Reading a Binding Site Through Changes to a Small Helical Binder

One methionine on this target takes contacts from four separate side chains of the binder. It belongs to a histidine kinase-like ATPase domain protein from Peptoniphilus, and the binder is a chain of 63 residues with three helices. Every structure and every outcome below comes from computation; nothing here was measured at the bench.

Target sequence: MNRFKLIIPACSKYFGSVRLFVSGILSVENLCFDAIEDLKMAVTEGLNILILDGKKENIELEFILENKTMTAIINNFDIERDDQNDMAFMVLRCLVDEVTLEDNKLLIKKTCNE
Starting binder, the first template: MRRRRFRRIFRRLIEHFSPEDLEDYAERRSERIKENKEDPDDGLEELVKLIRRYLEEARRARR

Backbone model:
Amino acid sequence: MNRFKLIIPACSKYFGSVRLFVSGILSVENLCFDAIEDLKMAVTEGLNILILDGKKENIELEFILENKTMTAIINNFDIERDDQNDMAFMVLRCLVDEVTLEDNKLLIKKTCNE
Amino acid sequence: MRRRRFRRIFRRLIEHFSPEDLEDYAERRSERIKENKEDPDDGLEELVKLIRRYLEEARRARR
């Protein structure tokens, strides 16, 4: 089980850095390109939810690769529900295989089946 | 293709959400796009562009 942690300021200008980190840690594995891209987009949308909700604290992300399953966790994901959050969660559900909110964490999973 | 995936997501969104909700979604994310105007790997920029184009066409049709 390969586990990675990343902490960034709550500022959208670093979202590209998160995507580069994800690409860097997953590109050396024999995983499908489209699944990695879907996960990166889902992570971006999860971060958007936090920033647009007004998050000011540093954001801690975890990434786990086990077999062909990529997991991204956004910690301290305590947000209020509104219509924009519903739309963002639909985007997430279209991109990845699992979207879970529990213990103030957003957990998203994508399995590479190819 | 990335473009085909965004079209699928876009279709889901317009089926379930009002133009007002779509406008808010696109506008709130446009601020991030301006901050990262030189990021070639903006993961969601194409989706926002599709939403904006749709809303422009809808506004013109309501004359």

That methionine is Met87. In the starting pose, binder residues Leu13, Phe17, Leu22 and Tyr25 all rest against it. Around this greasy center lie charges: binder Arg5 pairs with target Asp38, binder Arg29 with target Glu45, and binder Asp39 with target Arg19. Each candidate alters the current template, and its changes are kept only if it is predicted to bind better.

1. The first candidate has tyrosine in place of Leu13, on helix 1, and glutamine in place of Glu35, on helix 2. Does the site accept them?
Result: This is a poorer predicted binder, so the template stays. Leu13 lies against target Met87, Met90 and Val91, while Tyr13 touches Met90 and Cys94 instead. Glu35 only grazes target Ser12, and Gln35 finds no steady partner. Tyrosine's bulk and polarity may suit this oily patch less well, but the two changes are not separated.

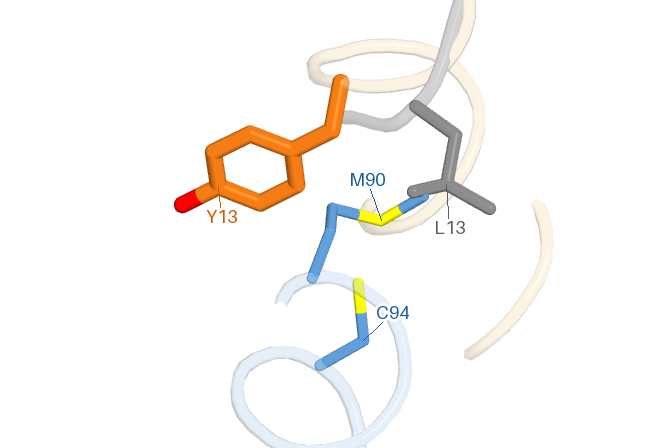
Tyrosine in place of Leu13, with the old side chain in gray, the new one in orange and target residues Met90 and Cys94 in blue; the old binder is laid onto the new pose. The close-ups each come from a single predicted structure, whose polar contacts are dashed; the text follows the consensus of the predictions, so the two can differ.

2. Now leucine in place of Arg32, on helix 2, and proline in place of Asp39, in the loop before helix 3. What does giving up two charges do?
Result: The candidate is a better predicted binder, and both changes enter the template. Arg32 touches target Ser12 and hydrogen-bonds to Asn48; Leu32 rests on Asn48 and Leu52. Asp39 loses its salt bridge with target Arg19, but Pro39 touches Gly16 and Leu20, and its backbone hydrogen-bonds to Arg19. Leucine probably suits the oily side of this patch, though the gain belongs to the pair.

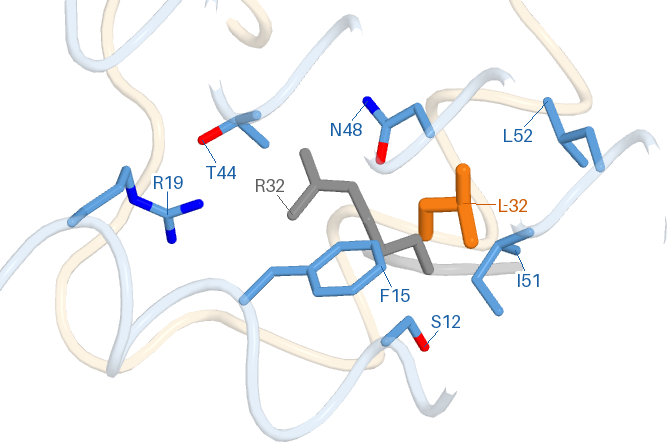
Leucine in place of Arg32, near target residues Ser12, Asn48, Ile51 and Leu52.

3. Three changes come together: methionine in place of Leu22, histidine in place of Arg29 and aspartate in place of Gly43. Is the template matched?
Result: No, this is a poorer predicted binder, and the template stands. Met22 keeps the contact with target Met87. His29 still hydrogen-bonds to target Glu45, but the salt bridge is gone. Asp43 touches target Met41 while sitting near Glu37, a like charge. Weaker charge pairing and new repulsion are both plausible causes.

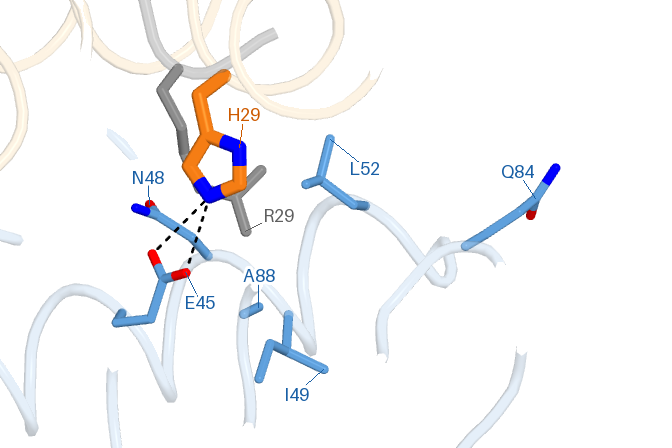
Histidine in place of Arg29, near target residues Glu45, Asn48 and Gln84.

4. This candidate carries glutamine in place of Glu38, in the loop, and phenylalanine in place of Leu47, on helix 3. Is a larger oily group welcome?
Result: As a predicted binder it is poorer, and neither change is kept. Phe47 leaves target Val91 for Met41. Gln38 gains a contact with target Gly16, but neighboring Asn36 loses its hold on Ser12 and Lys13. Phenylalanine may be too bulky here, which this pairing alone cannot show.

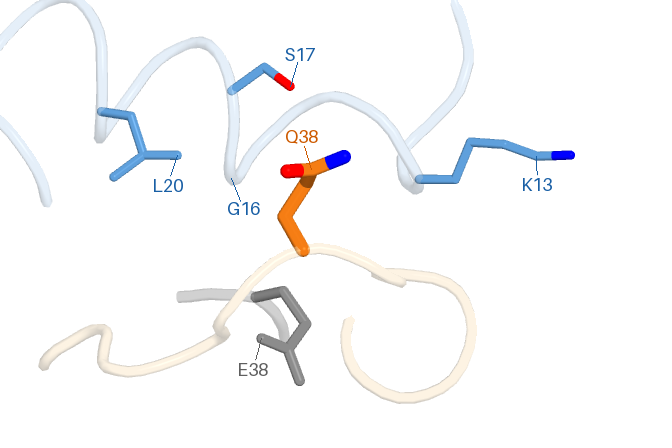
Glutamine in place of Glu38, near target residues Lys13, Gly16, Ser17 and Leu20.

5. Next, histidine in place of Arg2 and methionine in place of Leu13, both on helix 1. Does position 13 tolerate a different oily side chain?
Result: The candidate is about as good a predicted binder as the template, which is retained. Met13 touches the same target residues as Leu13: Met87, Met90 and Val91. His2 picks up target Phe33, while binder Arg12 and His16 lose contacts. Similar size and oiliness likely explain why methionine is tolerated.

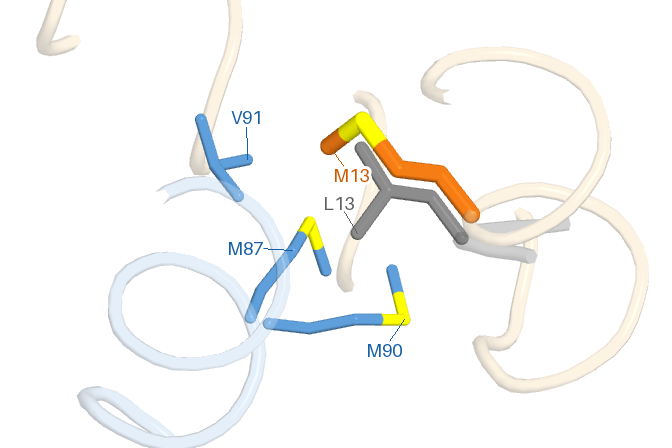
Methionine in place of Leu13, near target residues Met87, Met90 and Val91.

6. Here valine stands in place of Arg12, alanine in place of Asn36 and glycine in place of Glu38. How much does the loop depend on its polar groups?
Result: Predicted binding is about level with the template, which does not change. Ala36 gives up hydrogen bonds to target Ser12 and Arg19, and Gly38 has no steady contact. Meanwhile Val12 touches target Met90 as well as Cys94, and binder Asp41 forms a salt bridge with Arg19. These gains may offset the losses.

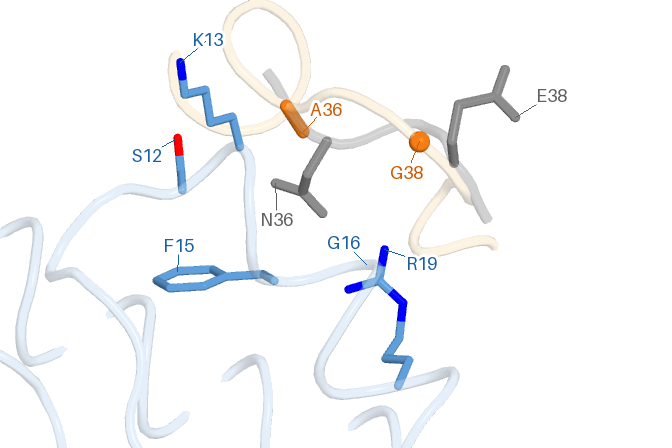
Alanine in place of Asn36 and glycine in place of Glu38, near target residues Ser12, Lys13, Phe15, Gly16 and Arg19.

7. Tyrosine in place of Asp41 and valine in place of Gly43 alter the start of helix 3 and the loop before it. Do larger side chains help?
Result: They make a poorer predicted binder, and the template is kept. Asp41 touches target Arg19 and Thr44; Tyr41 keeps only a backbone hydrogen bond to Arg19. Val43 does gain contacts with Arg19 and Met41. Losing a negative charge beside an arginine is a possible reason.

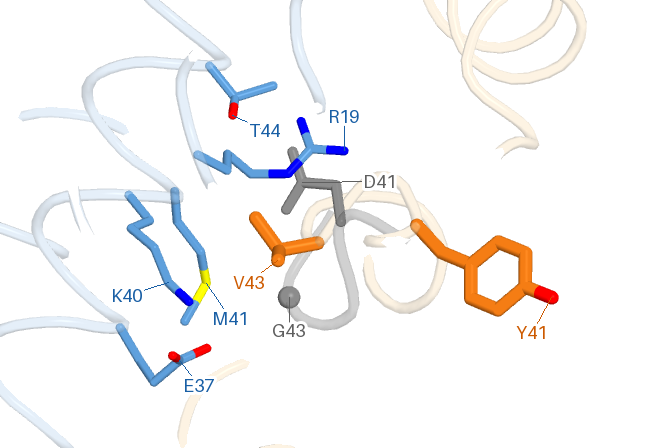
Valine in place of Gly43 and tyrosine in place of Asp41, near target residues Arg19, Met41 and Thr44.

8. Glutamate in place of Asp21, on helix 2, keeps the charge but lengthens the side chain; proline in place of Glu38 comes with it. Is this a mild pair?
Result: Far from it: this is a much poorer predicted binder, and it is dropped. Asp21 sits near target Asp83, a like charge, while its backbone hydrogen-bonds to Gln84. Glu21 loses that bond and only brushes Met87. Binder Asn36 and Pro39 also lose backbone bonds to target Arg19. The contacts do not fully explain so large a drop.

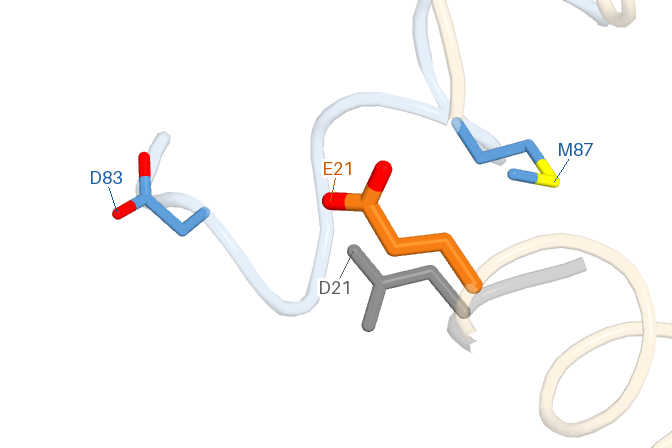
Glutamate in place of Asp21, near target residues Asp83 and Met87.

9. Isoleucine in place of Met1, glutamine in place of Glu38 and isoleucine in place of Leu47 form the next candidate. Does position 47 accept a branched side chain?
Result: It is a predicted binder of about equal quality, so the template remains. Ile47 trades target Val91 for Met41, as Phe47 did. Since Gln38 is present in both candidates, the comparison hints that phenylalanine's bulk was the earlier problem.

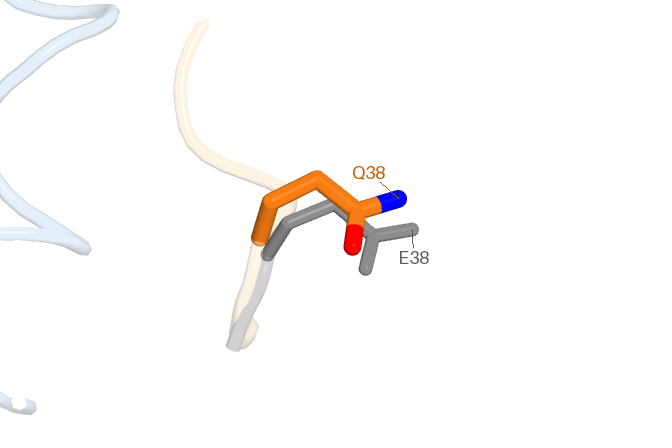
Glutamine in place of Glu38, with no target residue close enough to be drawn.

10. Consider glycine in place of Asp24, on helix 2, and asparagine in place of Asp41, in the loop. What happens when two acids go?
Result: The outcome is a poorer predicted binder, and the template holds. Asp24's hydrogen bond to target Gln84 disappears. Asn41 leaves Arg19 and Thr44 for Gly16, and binder Arg29 loses its salt bridge with Glu45. Asparagine's lack of charge beside Arg19 may contribute.

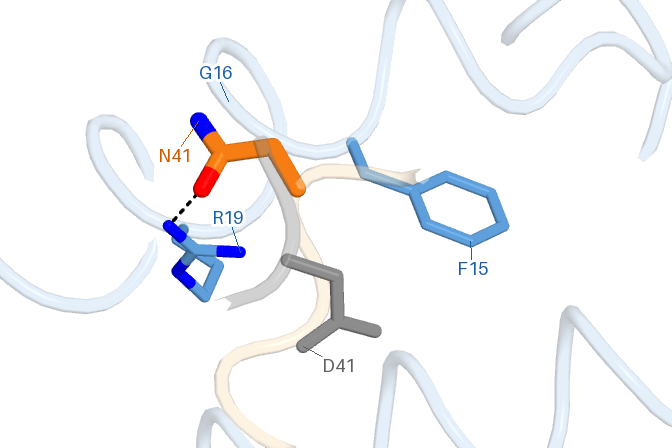
Asparagine in place of Asp41, near target residues Phe15, Gly16 and Arg19, with the old binder laid onto the new pose.

11. Lysine in place of Arg5 swaps one positive charge for another, and serine in place of Arg28 removes one. Does the interface notice?
Result: It does: this is a better predicted binder, and both changes join the template. Lys5 keeps its salt bridge with target Asp38, despite lying near Lys110, a like charge. Ser28 still touches Leu52. Binder Arg2 gains its own salt bridge with Asp38, and this added charge pairing may help.

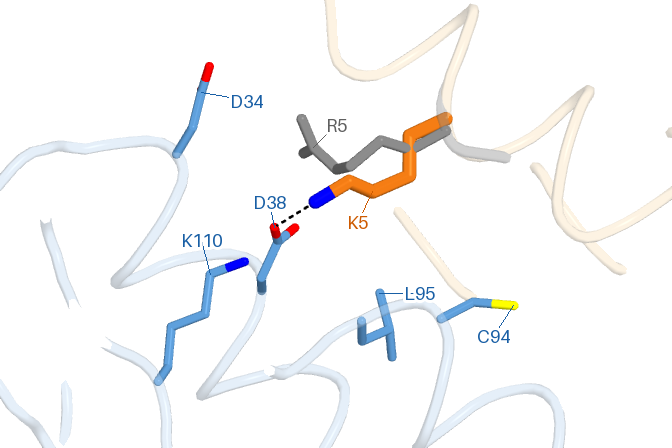
Lysine in place of Arg5, near target residues Asp34, Asp38 and Lys110.

12. Valine in place of Arg12 returns, now with glycine in place of Asp24. Is an oily residue better on this face of helix 1?
Result: Neither better nor worse, the candidate is a comparable predicted binder, and the template is unchanged. Val12 rests on target Met90 and Cys94, which Arg12 only grazes. Gly24 skims Gln84 much as Asp24 does. The added oily contact is evidently not enough to shift the prediction.

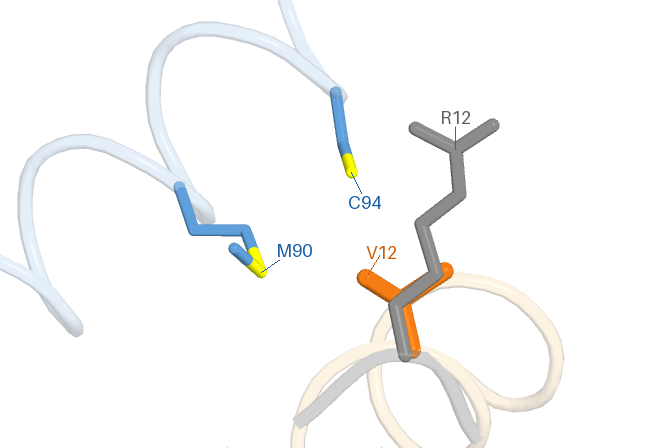
Valine in place of Arg12, near target residues Met90 and Cys94.

13. Valine in place of Leu13, glutamate in place of Asp24 and valine in place of Leu47 trim two oily side chains at once. Does the core suffer?
Result: Hardly; this remains a similar predicted binder, though it does not replace the template. Val13 keeps target Met87 but loses Met90 and Val91, and Val47 only grazes Met41. Glu24 makes a firmer contact with Gln84. Both valines are still oily, which may be why they are tolerated.

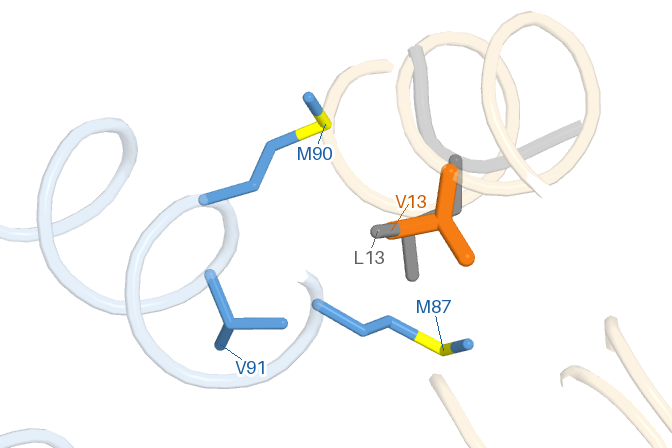
Valine in place of Leu13, near target residues Met87, Met90 and Val91.

14. Valine in place of Arg12 appears again, with threonine in place of Asp21 and methionine in place of Leu44, on helix 3. Does new company matter?
Result: A better predicted binder emerges, and all three changes are carried forward. Thr21 rests on target Asp83 and Met87, Met44 touches Met41, and Val12 touches Met90. Removing Asp21's negative charge from beside Asp83 likely helps. Val12 made little difference in its earlier company, but the shares here remain unseparated.

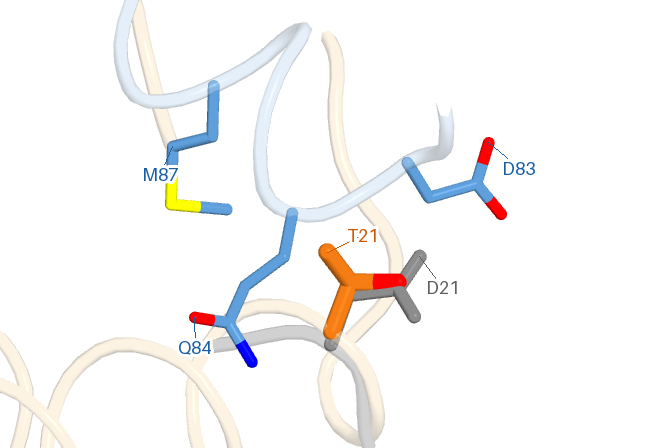
Threonine in place of Asp21, near target residues Asp83, Gln84 and Met87.

15. Glutamate in place of Arg7 is joined by aspartate in place of Pro39, restoring the starting residue in the loop. Does the old charge still serve?
Result: The candidate proves a poorer predicted binder, so Pro39 stays. Asp39 actually gains salt bridges with target Arg19 and Lys40, while binder Asn36 loses its backbone bond to Arg19. Position 7 has no steady target contact either way. The contacts do not clearly explain the loss.

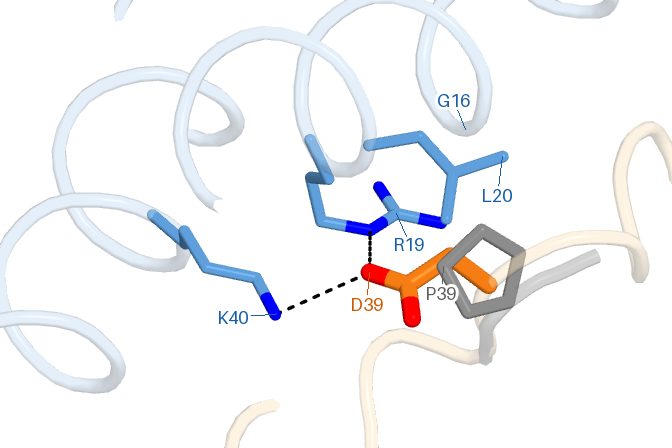
Aspartate in place of Pro39, near target residues Gly16, Arg19, Leu20 and Lys40.

16. Histidine in place of Arg29 and aspartate in place of Gly43 are tried again, this time without a change at Leu22. Is the pair easier to accept now?
Result: It is not, and the template remains the better predicted binder. His29 hydrogen-bonds to target Glu45 but loses the salt bridge, along with contacts to Asn48 and Gln84. Asp43 again sits near Glu37. The same two inferences hold, weaker pairing and like charges, and they remain entangled.

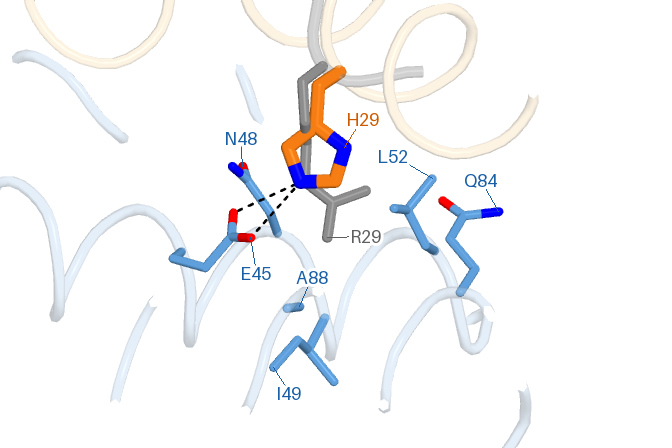
Histidine in place of Arg29, near target residues Glu45, Asn48 and Gln84.

17. Two glycines follow, one in place of Asp24 and one in place of Glu38. Are these acids needed?
Result: Apparently not: predicted binding is about the same, and the template stays as it is. Both positions only graze the target before and after. Arg29 loses contacts with target Asn48 and Gln84, while binder Arg2 gains a salt bridge with Asp34, a possible compensation.

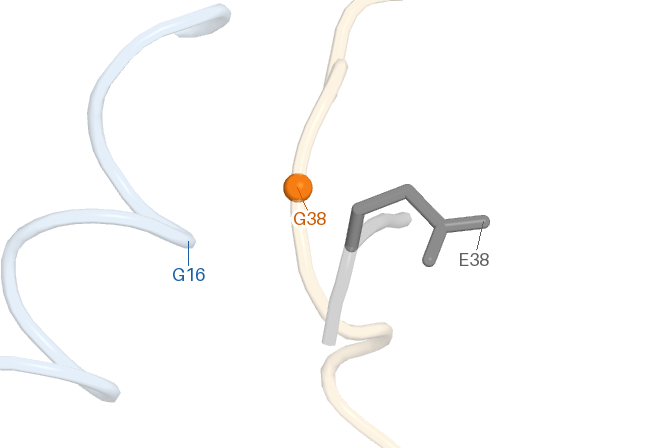
Glycine in place of Glu38, near target residue Gly16.

18. Phenylalanine in place of Leu13, isoleucine in place of Phe17 and phenylalanine in place of Leu32 reshuffle the oily contacts. Can the core be rebuilt this way?
Result: This is a much poorer predicted binder, and the template is untouched. Phe13 leaves target Met87 and Val91 for Met90 and Cys94, much as Tyr13 did. Ile17 keeps Met87 but loses Asp86 and Met90. Phe32 keeps its contacts and adds Ser12. A poor fit of the aromatic ring at position 13 is one likely cause among three changes.

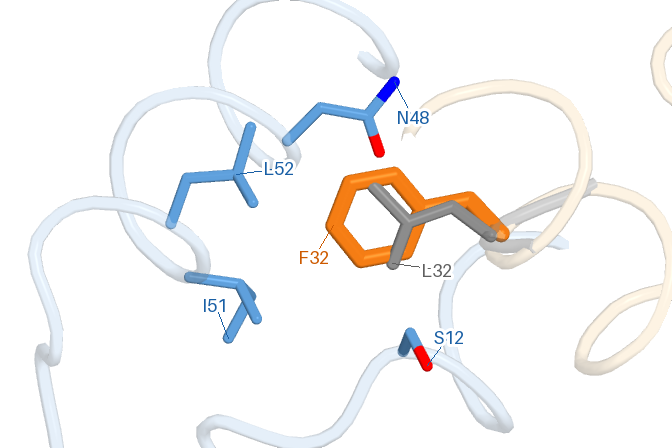
Phenylalanine in place of Leu32, near target residues Ser12, Asn48, Ile51 and Leu52.

The best design overall is the template set by candidate 14, a far better predicted binder than the start. It carries Lys5, Val12, Thr21, Ser28, Leu32, Pro39 and Met44.

Final binder: MRRRKFRRIFRVLIEHFSPETLEDYAESRSELIKENKEPPDDGMEELVKLIRRYLEEARRARR

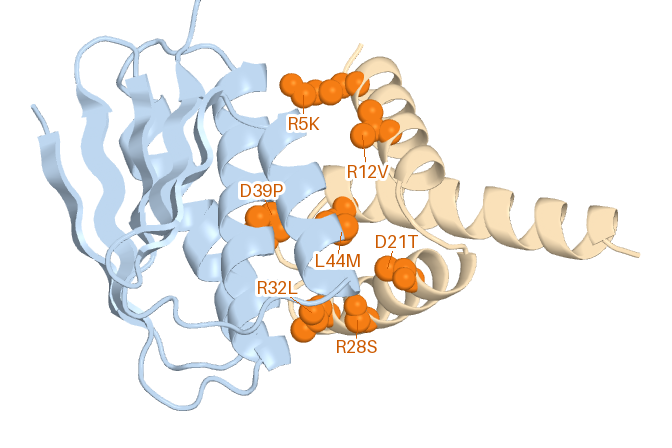
The whole final complex, with the target in pale blue, the binder in pale orange and the side chains that differ from the start as orange spheres.

What does this target want from a binder? The predictions favor an oily core over target Met87, Met90 and Val91. At position 13, leucine, methionine and valine all hold up, while both candidates with an aromatic there do worse, always alongside other changes. Position 47 follows a similar pattern: leucine, isoleucine and valine are accepted, phenylalanine is doubtful. Leucine at 32 suits the patch around Leu52.

Around that core, the predictions favor matched charges. A positive residue at position 5 meets target Asp38, and arginine at 29 meets Glu45; histidine at 29 does worse twice, each time with Asp43. Near target Asp83, uncharged threonine at 21 looks preferable to an acid. In the loop, proline at 39 and aspartate at 41 are the safer choices, while positions 24 and 38 tolerate glycine.

The things to avoid are aromatics at 13, added acid near target Glu37, and trust in any single new contact: a gained salt bridge at position 39 came with a poorer prediction. Most changes arrived in company, so these lessons are leads to test one at a time.